# Edits to a minibinder against a Schleiferilactobacillus prebacteriocin

Target, a prebacteriocin from Schleiferilactobacillus (possibly one domain of it): MNTKEKKLFQALDQAYMDPDVKKDPSLTAMIEENAEVLNASDSNDAYIHAVANLANGISQYYLTHRGVPEVLMSIYQLIKADIPEAHVDADYYRKKAEAIGLSFFPVIFH

Starting binder: MSMEEMLERVKRAVGNDPELRREARRALRLVRERIGRLNEEEAEEVRRHAENVLRLLRDGEEGSFIQKQLIVSYLKKIAAILER

In silico complex, binder last:
């Protein structure tokens, strides 16, 4: 794994042990799947793929459950600068934030 | 030894890193003995998963919980393919 992948993998490992994450199989599955992506390749493409998947998965969970465990919010903050414009549609996140009332989503993305 | 028994041994070893590494290496030897009965597509998928296990055993950080779960996950995928 490259340096960014190692840093992200370590954050995923910490989140994996969080009690709120462990009680939710969808969150543990999301973490496991993206840790697999990072482990499978040393390439920057694998890193960007995992970043895009996590950004989308955390945002989807947040919209569906009106919140997300703090440790996953920290992961989102870690990766947000690396979210690819081609894989993340700003209008997609804006429309989803609008569907749930907007005010919380701008705070998350800051 | 059956693939199911192999998986149970690996799962029990998750709490003990030297034992986990030993059981995972034994599991890979069992996979190597059985991969020949698979078609080319199945064999390639098994090889990818086995290579990922080897990467974790070689380069993985001791004490990482997610690395241990990934080893179990890869071996489960292999066992599912071999048990078909």

All structures were predicted, and every outcome reflects a computed assessment of the modelled interface, not a measurement.

## Asparagine 52 to glutamine

The first mutant changed the binder's asparagine 52 to glutamine, at a third-helix position that only grazed target Asn39 and Ala40. It ranked worse than the starting design. No reliable binding pose emerged, which such faint contacts do not explain.

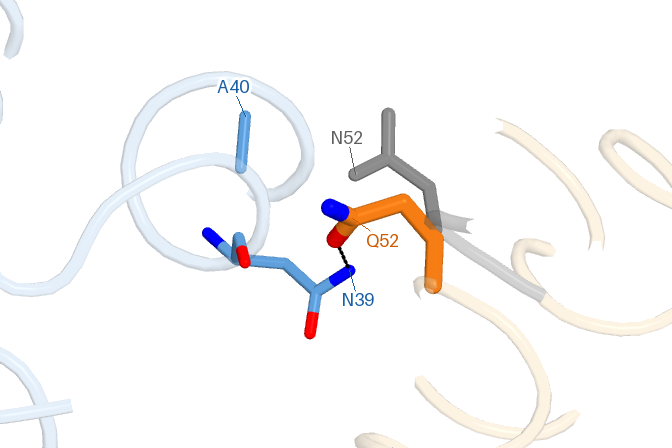
Asparagine 52 to glutamine near target Asn39 and Ala40, with the old side chain gray, the new one orange and target residues blue. Throughout, dashed lines are the polar contacts of just the one model drawn; the text counts only contacts that most of the models share.

## Phenylalanine 65 to tryptophan

Binder Phe65, in the fourth helix, rested against target Met17 and hydrogen-bonded to Asp13 through its backbone. Changing phenylalanine 65 to tryptophan gave a predicted loss. The mutant could not be placed confidently, perhaps because the larger ring did not fit.

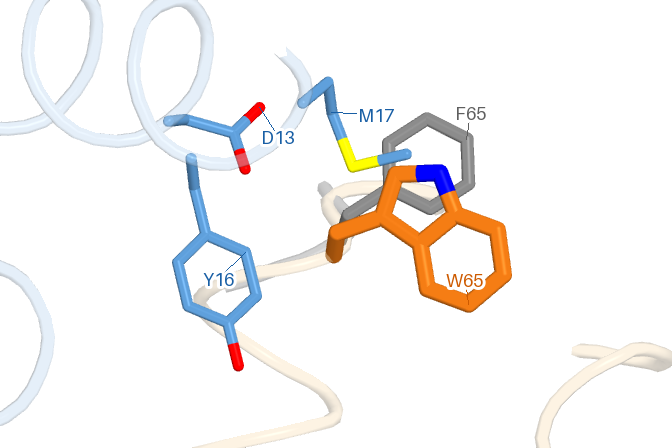
Phenylalanine 65 to tryptophan, overlaid on the earlier pose, with target Asp13, Tyr16 and Met17.

## Phenylalanine 65 to proline, isoleucine 66 to leucine

This mutant paired phenylalanine 65 to proline with isoleucine 66 to leucine. Beside Phe65, binder Ile66 lay against target Phe9, Asp13, Tyr16, Ile31 and Ala35. The predicted effect was positive, and the mutant became the working design.

Pro65 kept the Met17 contact, while Leu66 additionally reached target Leu12 and Glu32. Both backbone bonds to Asp13 disappeared, although that from Leu66 returned in later models. Leucine may fill this largely hydrophobic patch better, and proline often suits the start of a helix, but neither edit was tested alone.

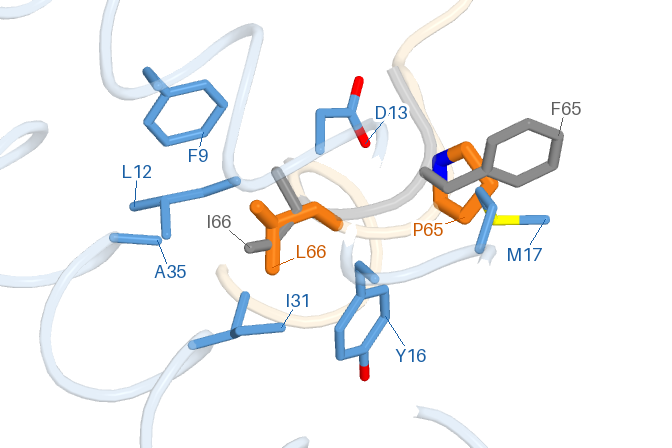
Phenylalanine 65 to proline and isoleucine 66 to leucine, with target Phe9, Leu12, Tyr16 and Met17 among the residues drawn.

## Isoleucine 35 to glycine

The edit isoleucine 35 to glycine fell in the binder's second helix, which had no steady target contact at that position. The mutant ranked better and was carried forward. Gly35 made no contact either, but binder Asn52 gained a backbone hydrogen bond to target Asn39 and Leu56 met Phe9, while other contacts lapsed. Any benefit was presumably indirect.

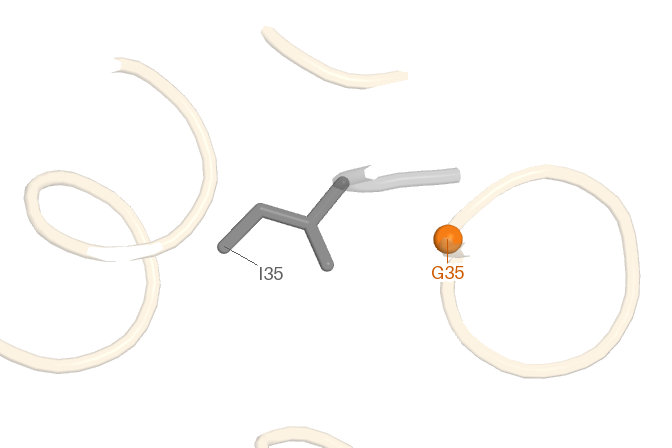
Isoleucine 35 to glycine, with no target residue near enough to draw.

## Arginine 55 to isoleucine, leucine 56 to tyrosine, lysine 77 to arginine

Arginine 55 to isoleucine, leucine 56 to tyrosine and lysine 77 to arginine came together. Binder Arg55 had hydrogen-bonded to the backbone of target Asn39, Leu56 touched Phe9 and Asn39, and Lys77 formed a salt bridge with Glu36. A large predicted loss followed, with no dependable pose. Isoleucine's inability to make a side-chain hydrogen bond, or tyrosine's bulk, may have contributed.

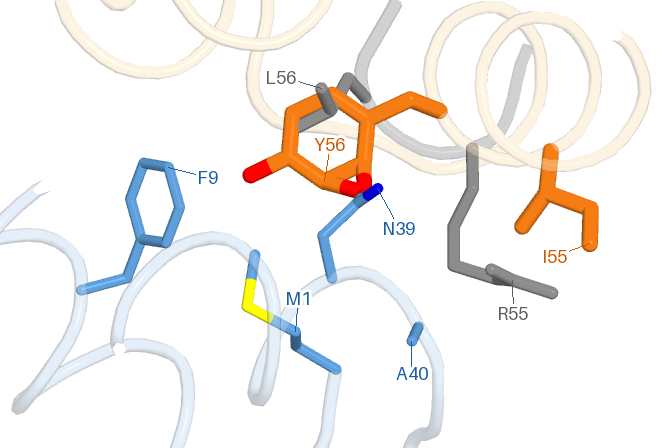
Arginine 55 to isoleucine and leucine 56 to tyrosine, with target Met1, Phe9, Asn39 and Ala40.

## Aspartate 59 to glutamate, serine 64 to asparagine, leucine 70 to valine

The next mutant combined aspartate 59 to glutamate, serine 64 to asparagine and leucine 70 to valine. Binder Asp59 had touched target Lys6, the loop residue Ser64 hydrogen-bonded to Asp13, and Leu70 leaned on Phe9 and Ala35. It ranked far worse, and its placement was uncertain. Each edit altered side-chain reach, which these sites may tolerate poorly, but their effects could not be separated.

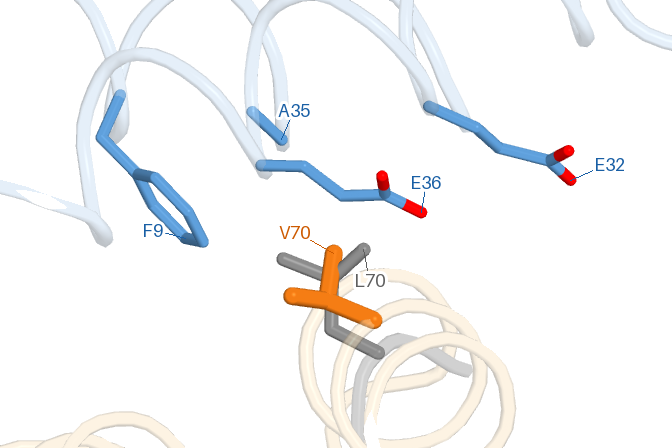
Leucine 70 to valine, with target Phe9, Glu32, Ala35 and Glu36.

## Glutamine 69 to methionine

Binder Gln69 lay against target Tyr16 and Glu32 in the fourth helix. Glutamine 69 to methionine produced a poorer predicted binder. Methionine retained both contacts, so they do not explain the result, though a polar amide may be a better neighbor for Glu32.

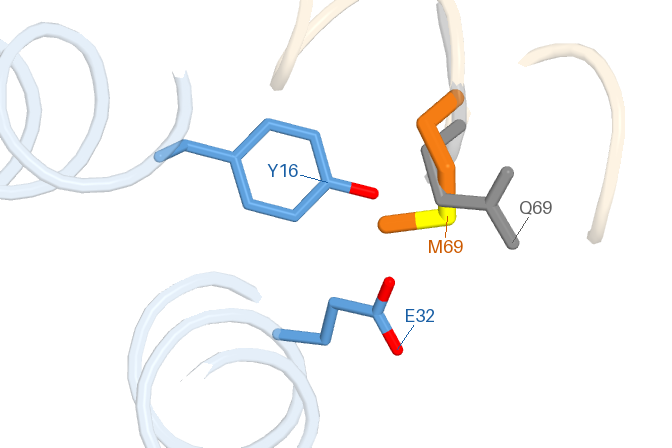
Glutamine 69 to methionine, with target Tyr16 and Glu32.

## Arginine 55 to lysine, serine 73 to glutamine, lysine 77 to arginine

The edits here were arginine 55 to lysine, serine 73 to glutamine and lysine 77 to arginine. Binder Arg55 and Lys77 engaged target Asn39 and Glu36, respectively, whereas Ser73 had no steady partner. The result was a predicted gain, and all three entered the working design.

Lys55 hydrogen-bonded to the backbone of target Ala40, Gln73 bonded to Glu32, and Arg77 preserved the Glu36 salt bridge. Binder Tyr74 lost a bond to Asn39. Long hydrogen-bond donors plausibly suit this oxygen-rich surface, though no single edit could be credited.

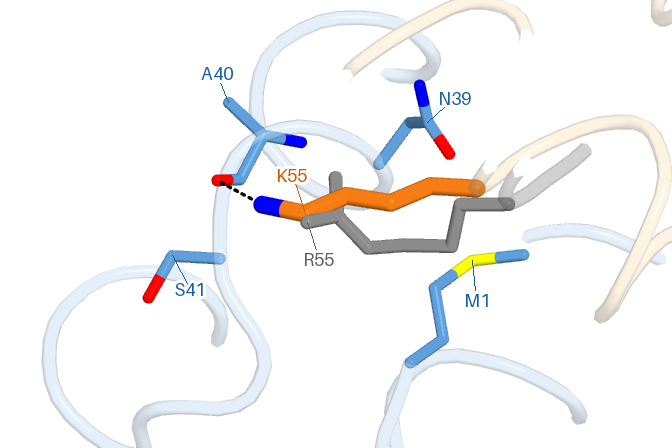
Arginine 55 to lysine, with target Met1, Asn39, Ala40 and Ser41.

## Leucine 66 to isoleucine, glutamine 69 to alanine

Leucine 66 to isoleucine and glutamine 69 to alanine altered the binder residues covering the target's hydrophobic patch and its Tyr16 and Glu32. The predicted effect was strongly negative. Ile66 no longer reached Leu12 or Glu32, and Ala69 touched only Tyr16, suggesting that the pair covered this surface less fully.

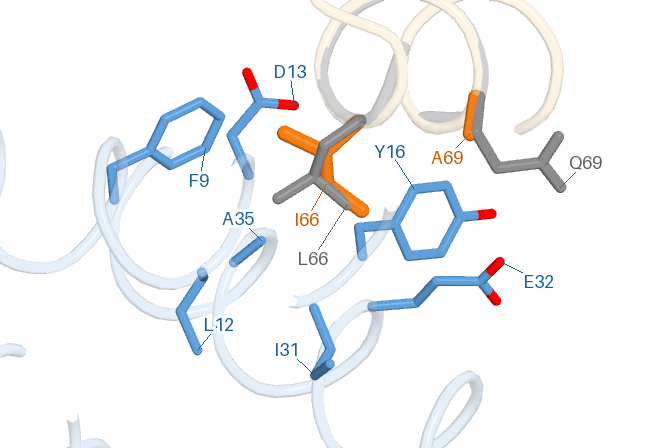
Leucine 66 to isoleucine and glutamine 69 to alanine, with target residues including Leu12, Tyr16 and Glu32.

## Glutamine 69 to methionine, with Gln73 present

Glutamine 69 to methionine was repeated on the updated working design, where binder Gln69 still touched target Tyr16 and Glu32. The mutant ranked worse. Met69 met only Glu32, which lost its contacts with binder Leu70 and Gln73. Methionine apparently fitted this partly polar site less well.

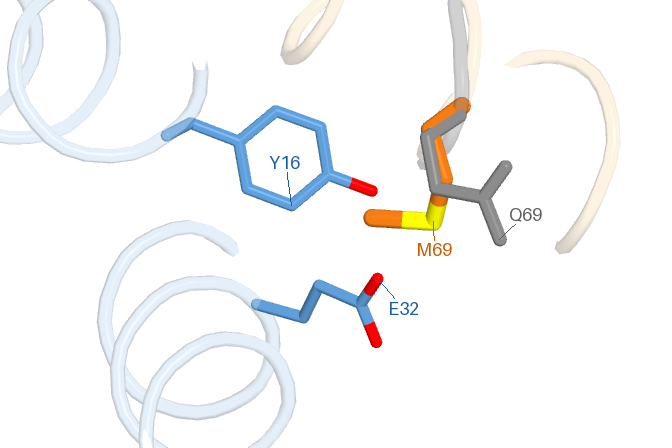
Glutamine 69 to methionine, beside target Tyr16 and Glu32.

## Glutamine 73 to glutamate

Glutamine 73 to glutamate replaced a binder residue hydrogen-bonded to target Glu32. The ranking was essentially unchanged, and Gln73 was retained. The new carboxylate sat near the like charges of target Glu32 and Glu36 without a clear penalty, suggesting that the hydrogen bond was dispensable.

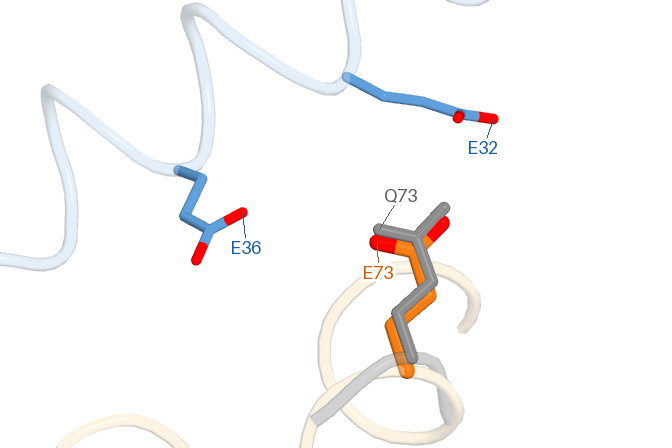
Glutamine 73 to glutamate, with target Glu32 and Glu36.

## Asparagine 16 to aspartate, lysine 55 to arginine, glutamine 69 to methionine

This mutant carried asparagine 16 to aspartate, lysine 55 to arginine and glutamine 69 to methionine. The binder's loop residue Asn16 had no steady target contact, Lys55 bonded to target Ala40, and Gln69 touched Tyr16 and Glu32. It was a poorer predicted binder.

Asp16 made no contact, Arg55 bonded to the backbones of Asn39 and Ala40, and Met69 kept glutamine's partners. Binder Leu70 and Gln73 again lost Glu32. Met69, already unfavorable alone, could account for the outcome.

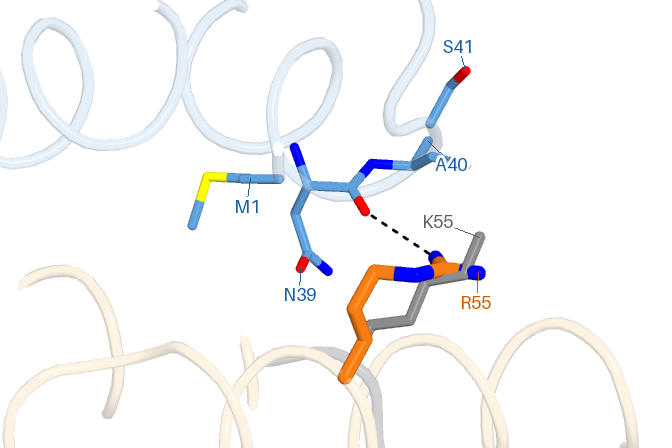
Lysine 55 to arginine, with target Met1, Asn39, Ala40 and Ser41.

## Lysine 55 to alanine

Lysine 55 to alanine shortened the binder side chain that hydrogen-bonded to the backbone of target Ala40. The predicted loss was large. Ala55 merely brushed Asn39, implying that this position needs a long donor to reach the target's backbone.

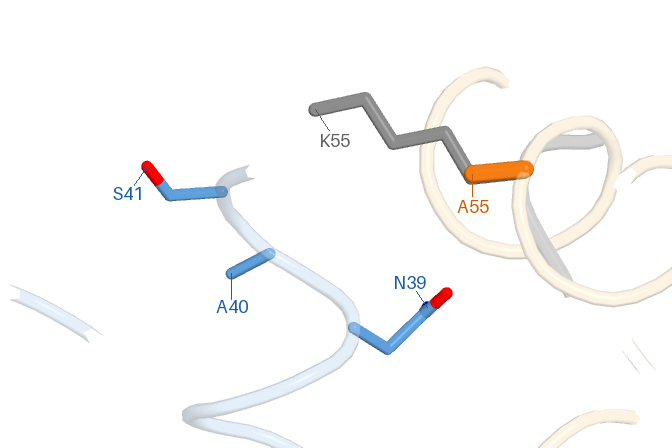
Lysine 55 to alanine, with target Asn39, Ala40 and Ser41.

## Glycine 60 to serine

Binder Gly60, in the loop after the third helix, had no steady target partner. With glycine 60 to serine, the mutant ranked better and became the working design. Ser60 touched target Phe9, binder Asp59 gained a salt bridge with Lys6, and Tyr74 regained its bond to Asn39. The small side chain may have added packing while steadying the loop.

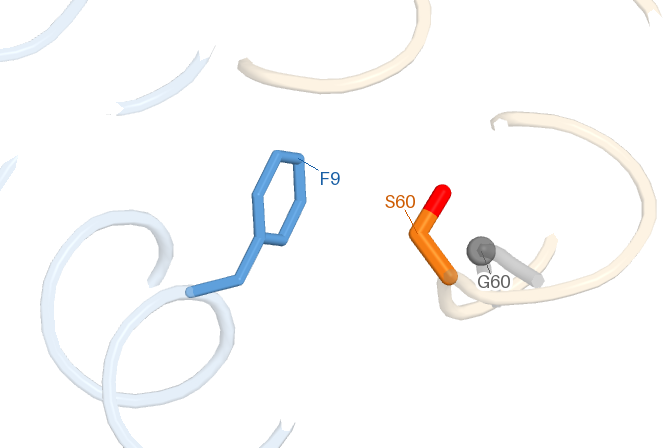
Glycine 60 to serine, with target Phe9.

## Proline 65 to lysine, tyrosine 74 to histidine

Proline 65 to lysine accompanied tyrosine 74 to histidine. Binder Pro65 had rested on target Tyr16 and Met17, while Tyr74 lay against Glu36 and hydrogen-bonded to Asn39. The mutant was a much poorer predicted binder.

Lys65 lost Tyr16, and His74 bonded to Glu36 instead of Asn39. The salt bridges from binder Asp59 and Arg77 also vanished, so the disturbance seemed to extend beyond the edited sites.

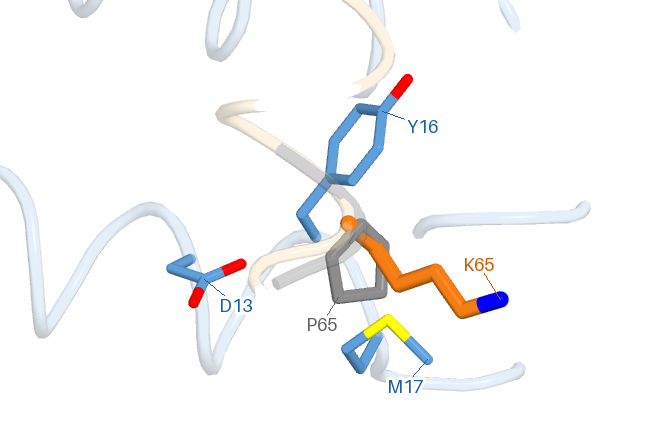
Proline 65 to lysine, with target Asp13, Tyr16 and Met17.

## Aspartate 59 to lysine

Aspartate 59 to lysine reversed a binder charge that paired with target Lys6, bonded to the Met1 backbone and lay near Asp42. The predicted effect was negative. Lys59 touched only Met1, and binder Ser60 lost Phe9. Losing the Lys6 salt bridge probably outweighed any relief of repulsion from Asp42.

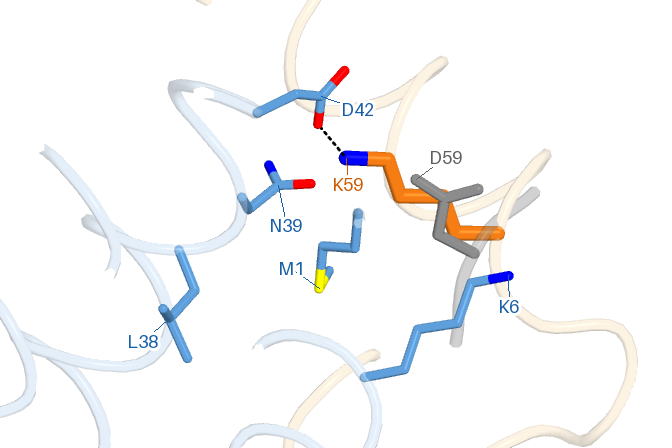
Aspartate 59 to lysine, with target residues including Met1, Lys6 and Asp42.

## The final design and the target's preferences

The best design was the Ser60 mutant, which also carried Gly35, Lys55, Pro65, Leu66, Gln73 and Arg77. It ranked far better than the start and had a confidently predicted interface.

Final binder: MSMEEMLERVKRAVGNDPELRREARRALRLVRERGGRLNEEEAEEVRRHAENVLKLLRDSEEGSPLQKQLIVQYLKRIAAILER

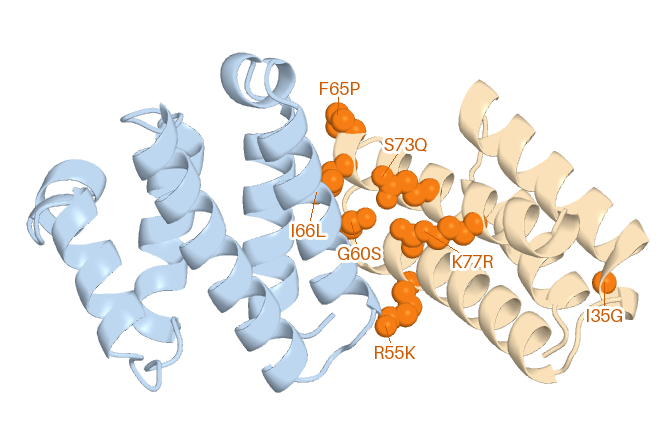
The final complex, with the target pale blue, the binder pale orange and side chains differing from the start as orange spheres.

The predictions favored a hydrophobic center, with binder Leu66 and Leu70 covering the patch formed by target Phe9, Leu12, Ile31 and Ala35, and compact Pro65 against Tyr16 and Met17. Leu56 and a small serine at 60 added packing around Phe9.

Around this center, they favored a long donor at binder position 55 for the Asn39 and Ala40 backbone, aspartate at 59 for Lys6, and glutamine at 69 beside Tyr16 and Glu32. Ser64 bonding to Asp13, Tyr74 bonding to Asn39 and a positive charge at 77 facing Glu36 completed the modelled interface, although none was tested alone. Position 73 accepted glutamine or glutamate.

The single edits to avoid, by these predictions, were alanine at 55, glutamine at 52, lysine at 59, tryptophan at 65 and methionine at 69.